# Side-chain changes in a minibinder against a Cytophagales nucleotidyl transferase domain protein

The target was a polymerase nucleotidyl transferase domain-containing protein from Cytophagales.

Target sequence: MKATTIDREFILETLRAIRDRLRTEFGIERIGLYGSFARNEQTEKSDIDLVYELAVGRHLVWQEKDRLYRILRRRLHRKIDLVNQEIMNPFVSYYMRKDVIYV

Starting binder sequence: MSEVTEEELKELGLTKEQAQAVIKEFVKEELEYEKDEYPKRADYFYKNRVEYYATDPKSQRMMVEFVREGNPEMQEIVKKVKQ

All structures here were modeled, and every effect on binding is a prediction drawn from them rather than a measurement.

## Trial 1: Y38K and R41K

The Y38K/R41K variant was predicted to keep its affinity, and the starting binder remained the working design. In a binder loop, Y38 had hydrogen-bonded to target R30 and E53; K38 formed a salt bridge with E53 and a hydrogen bond to Q85. Binder R41 had bonded to target S93 and nearby backbone, whereas K41 made no steady contact. The new interactions may have offset the losses.

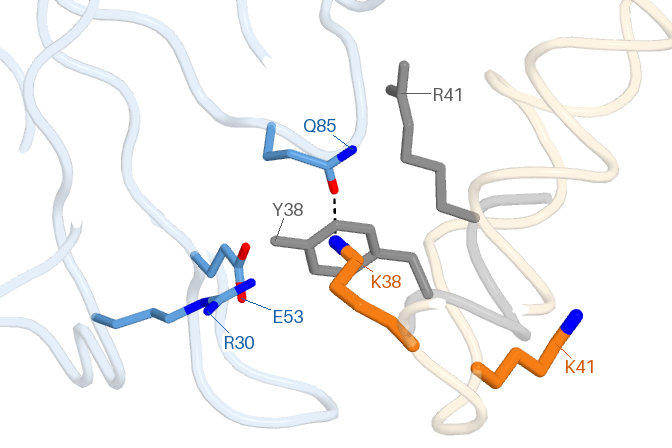
Y38K and R41K near target R30, E53 and Q85, with old side chains gray (overlaid on the new pose), new ones orange and target residues blue. These views use one predicted model apiece and draw its polar contacts as dashes; a bond that most other predictions lack is treated as absent in the text.

## Trial 2: I23L, E30K, R41V and E73A

For I23L/E30K/R41V/E73A, the computed result was a large loss of binding, with no reliable pose. Binder E30 and E73 had formed salt bridges with target R97 and K98. Lysine reversed one charge and alanine removed the other, a plausible penalty, although the altered side chains at 23 and 41 could also have contributed.

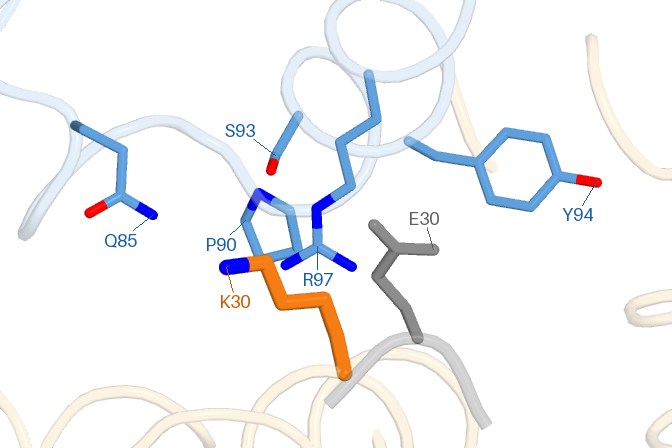
E30K with target Q85, P90, S93, Y94 and R97.

## Trial 3: I23F, Y38S, F45L and S59Y

With I23F, Y38S, F45L and S59Y, the modeled association deteriorated sharply, leaving its geometry uncertain. Binder I23 and S59 had both touched target F91, where added rings may have caused crowding. The other changes removed rings that had rested against target E53 and Q85, or I87 and P90.

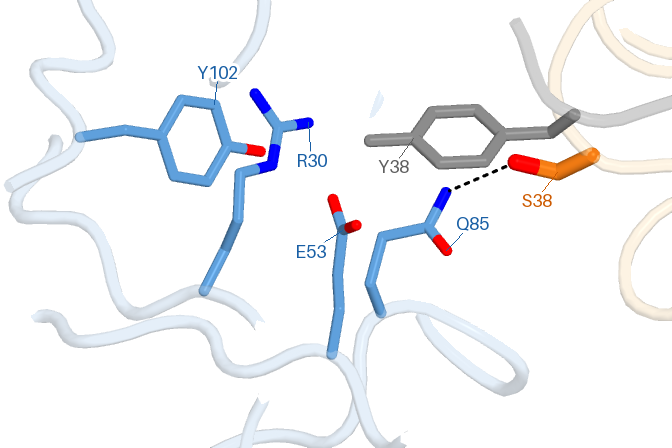
Y38S with target R30, E53, Q85 and Y102.

## Trial 4: F26V and E37D

The binder with F26V and E37D was predicted to underperform the working design badly and could not be placed with confidence. Both changes shortened side chains in its second helix. Valine probably could not cover target F91 and Y94 as F26 had, and aspartate may have fallen short of the salt bridge to target R30.

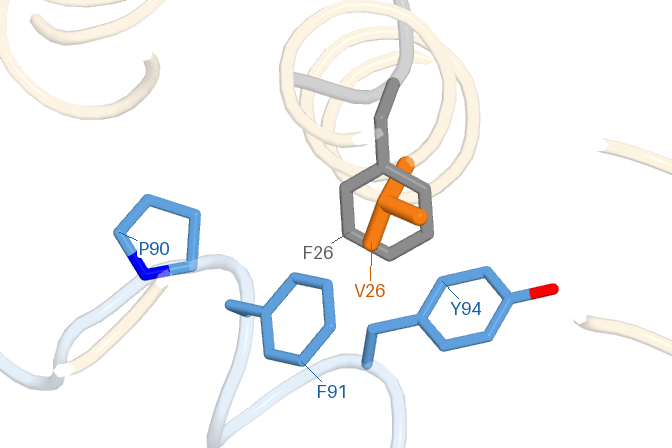
F26V with target P90, F91 and Y94.

## Trial 5: F26Y and F66M

Under F26Y and F66M, predicted affinity moved downward. Both binder positions still touched target F91 and Y94, while Y26 additionally reached P90 and M66 reached Y95. The contacts therefore did not explain the decline.

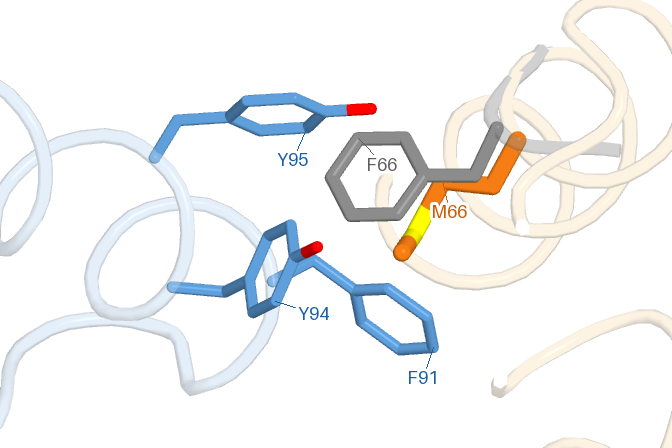
F66M with target F91, Y94 and Y95.

## Trial 6: F26L and F45A

Benchmarked against the working design, F26L/F45A ranked far lower for predicted binding and yielded no dependable pose. Leucine replaced the ring facing target F91 and Y94, and alanine removed the one against I87 and P90. Reduced nonpolar packing was a likely cause, though neither change was tested alone.

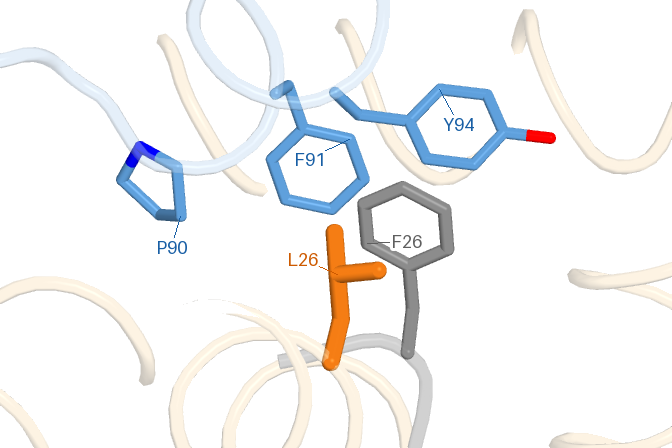
F26L with target P90, F91 and Y94.

## Trial 7: I23E, F26Y, Y33F and E37D

The I23E/F26Y/Y33F/E37D variant lost much of its predicted affinity, and its placement was unresolved. I23E put a charge where isoleucine had met target F91, which would be costly if buried. Y33F removed a hydroxyl near target R97, and the other two changes had already appeared in weaker variants.

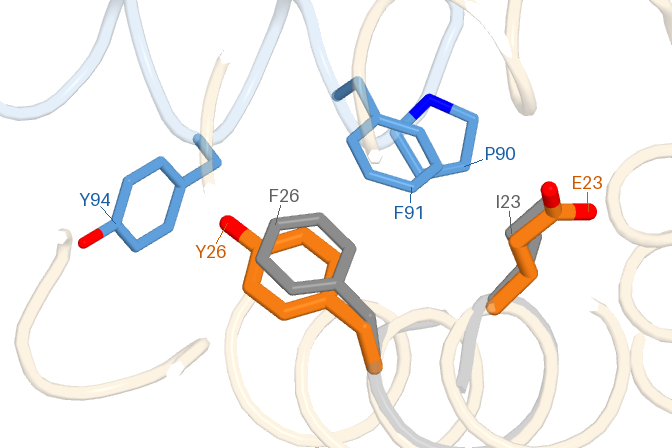
F26Y and I23E, overlaid on the earlier pose, with target P90, F91 and Y94.

## Trial 8: E30V and Y44N

For E30V/Y44N, the computed result was a gain in binding, and this variant became the working design. In the binder's second helix, V30 gave up the salt bridge to target R97 but packed against P90 as well as Y94. A compact nonpolar group plausibly suited those rings better than a charged one. In the loop, Y44 had lacked steady contact, and N44 only grazed target E86.

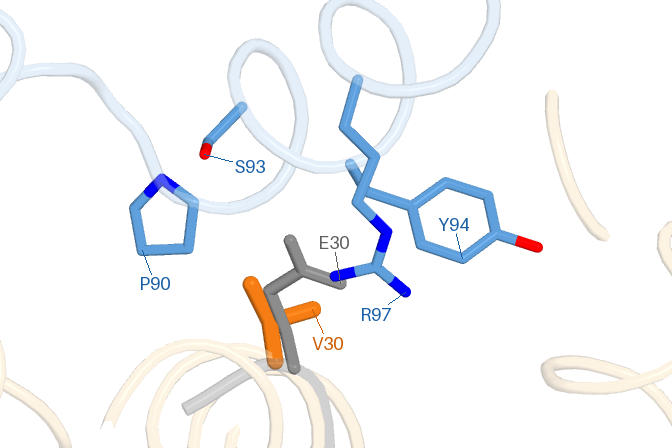
E30V with target P90, S93, Y94 and R97.

## Trial 9: F26W and K40H

With F26W and K40H, the modeled association seemed to hold, and the working design was retained. Binder W26 still packed against target F91 and Y94, suggesting room for a larger ring. Binder K40 had formed a salt bridge with target E86, whereas H40 lay against V56.

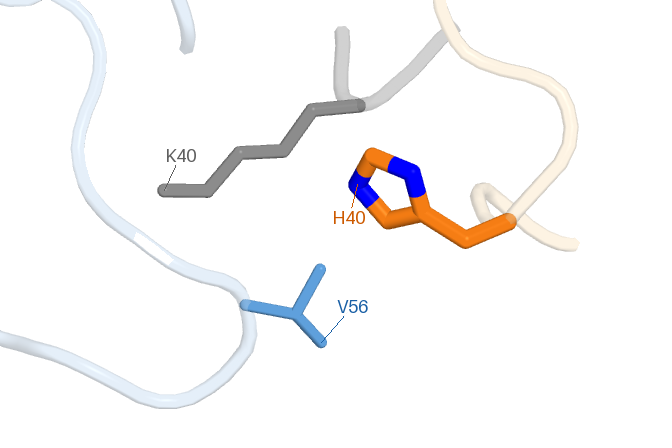
K40H near target V56, with the old binder overlaid on the new pose.

## Trial 10: R41E and R49V

The binder with R41E and R49V was expected to underperform the working design by a wide margin, and no convincing pose emerged. R41 had hydrogen-bonded to the backbone of target Q85 and M88. Glutamate cannot donate such bonds and might be repelled by target E86. Binder R49 had only brushed target I87, making position 41 the likelier cause.

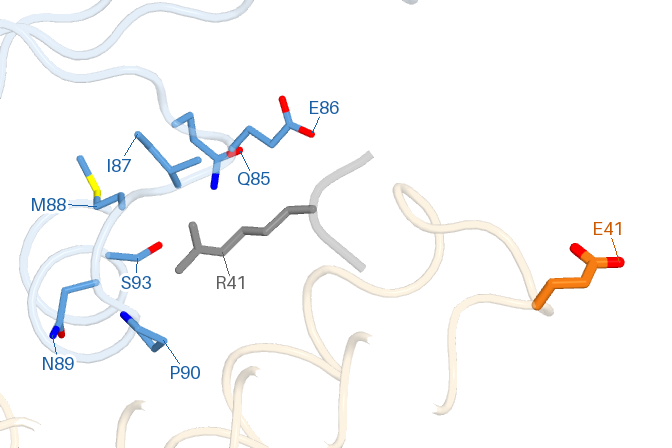
R41E, overlaid on the earlier pose, with target Q85 through P90 and S93.

## Trial 11: K40E and N71D

Under K40E and N71D, predicted affinity moved upward, and both changes entered the working design. Binder D71, in a loop, kept the hydrogen bond to target Y94 and added packing against it and a salt bridge with K98. E40 exchanged target E86 for V56, as H40 had done without a net gain. This pointed toward the new charge pair at 71, without isolating it.

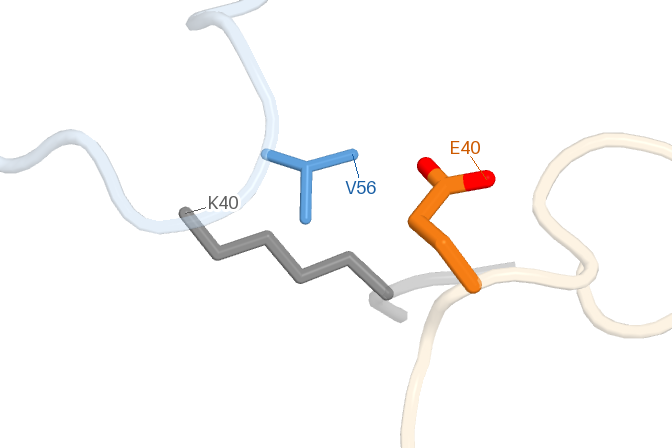
K40E near target V56, with the old binder overlaid on the new pose.

## Trial 12: V27I, E29K, D56Q and K58Q

Against the working design, V27I/E29K/D56Q/K58Q ranked higher for predicted binding, and all four changes were carried forward. Binder I27 retained valine's contacts with target P90 and F91, perhaps filling the space better with its extra carbon. Binder Q56 preserved a hydrogen bond to target N89, Q58 shifted from N89 to V92, and position 29 still made no steady contact. No single change could be credited.

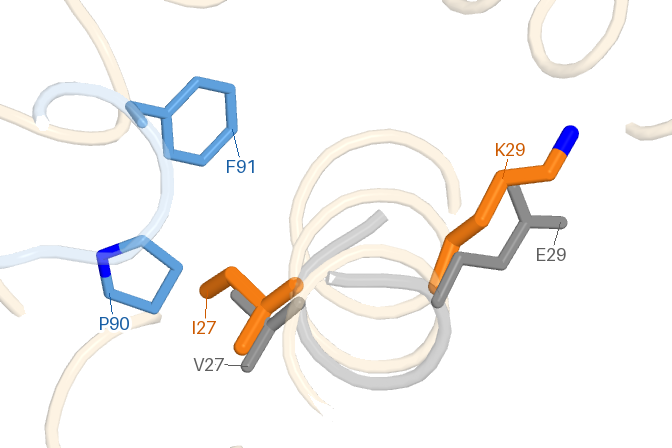
V27I and E29K with target P90 and F91.

## Trial 13: Y53L and M74Y

The Y53L/M74Y variant lost heavily in predicted affinity and had no trustworthy pose. Y53, in the binder's third helix, had covered target M88, N89 and P90 and bonded to the I87 backbone. Leucine offered neither a broad ring nor a hydroxyl. Replacing flexible M74 with tyrosine may also have crowded target F91.

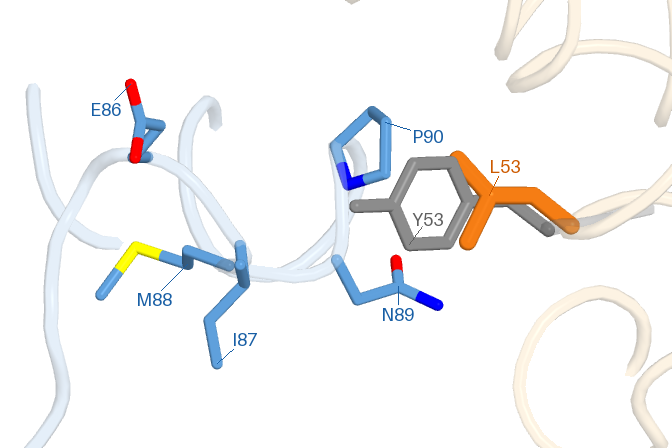
Y53L, overlaid on the earlier pose, with target E86 through P90.

## Trial 14: K10A, D36A, Y53W and E73D

For K10A/D36A/Y53W/E73D, the computed result was parity in binding, so the working design stood. Binder W53 kept the packing on target M88, N89 and P90 without the backbone bond, suggesting that the ring mattered more than the hydroxyl. Binder D73 stayed against target Y94 and added a hydrogen bond. Positions 10 and 36 had no steady target contact before or after.

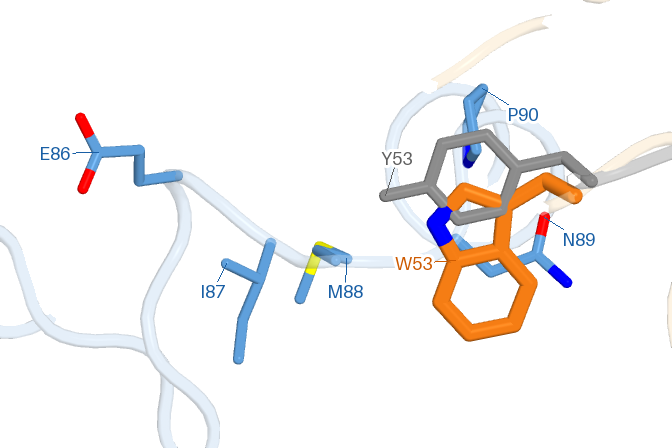
Y53W with target E86 through P90.

## Trial 15: I27L and R41Q

With I27L and R41Q, the modeled association seemed to deteriorate. Binder L27 touched target P90 and F91 as isoleucine had, though with different branching. Neutral Q41 lost arginine's hydrogen bond to target Q85 and scarcely reached E86, offering the more visible explanation.

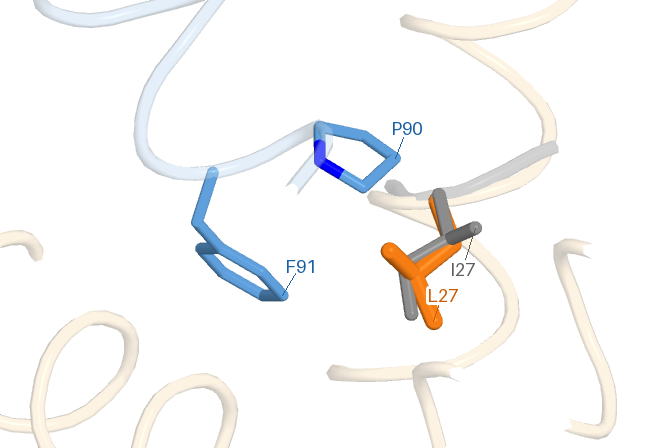
I27L with target P90 and F91.

## Trial 16: S59F and D71L

The binder with S59F and D71L was predicted to fall far short of the working design. In its fourth helix, F59 packed against target N89, P90 and F91 but lost serine's hydrogen bond to N89. L71 still touched target Y94 but could neither hydrogen-bond to it nor pair with K98. Nonpolar contact apparently did not repay these polar losses.

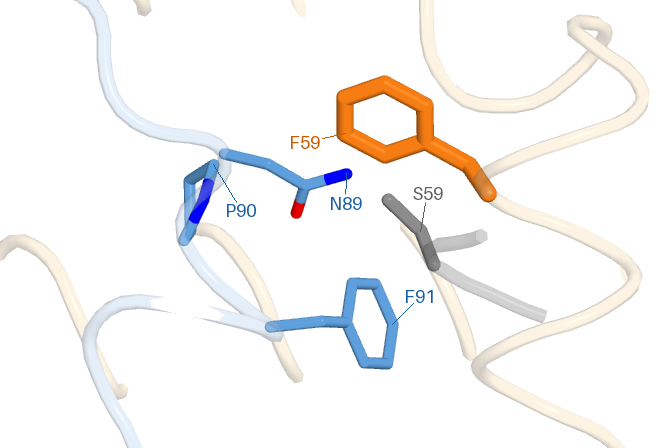
S59F with target N89, P90 and F91.

## The final design

The best design came from trial 12 and carried V27I, E29K, E30V, K40E, Y44N, D56Q, K58Q and N71D. Its predicted binding was far better than that of the starting binder, and its interface was modeled with confidence.

Final binder sequence: MSEVTEEELKELGLTKEQAQAVIKEFIKKVLEYEKDEYPERADNFYKNRVEYYATQPQSQRMMVEFVREGDPEMQEIVKKVKQ

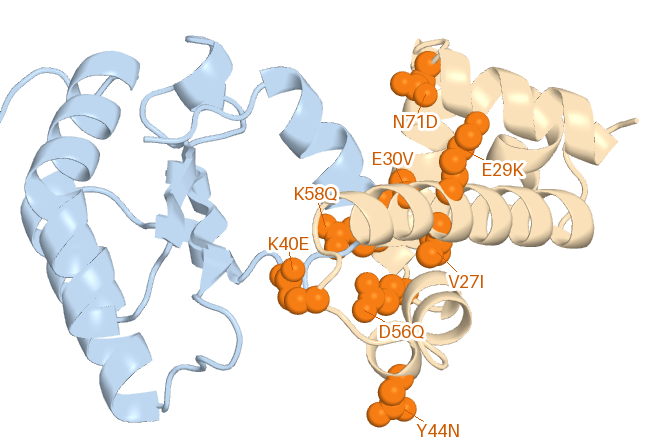
The final complex, with the target pale blue, the binder pale orange and side chains differing from the start as orange spheres.

## What the target wants from a binder

The predictions favored a nonpolar core over target P90, F91 and Y94, supplied by binder I23, F26, I27, V30, L31, M62, M63, F66 and M74. Compact branched side chains suited binder positions 27 and 30. Positions 26 and 53 appeared to need aromatic rings, with tryptophan tolerated at both, although variants carrying Y26 fared worse.

Around that core, the models favored polar partners: binder D71 for target Y94 and K98, S59 and Q56 for target N89, and E34 and E37 for target R97. Binder position 41, beside target Q85 and E86, seemed to prefer a positive charge.

The predictions argued against shrinking binder F26, F45 or Y53, placing a bulky ring at 59, putting a charge at 23, or removing the positive charge at 41. Because every trial combined changes, these preferences remain inferences about individual positions.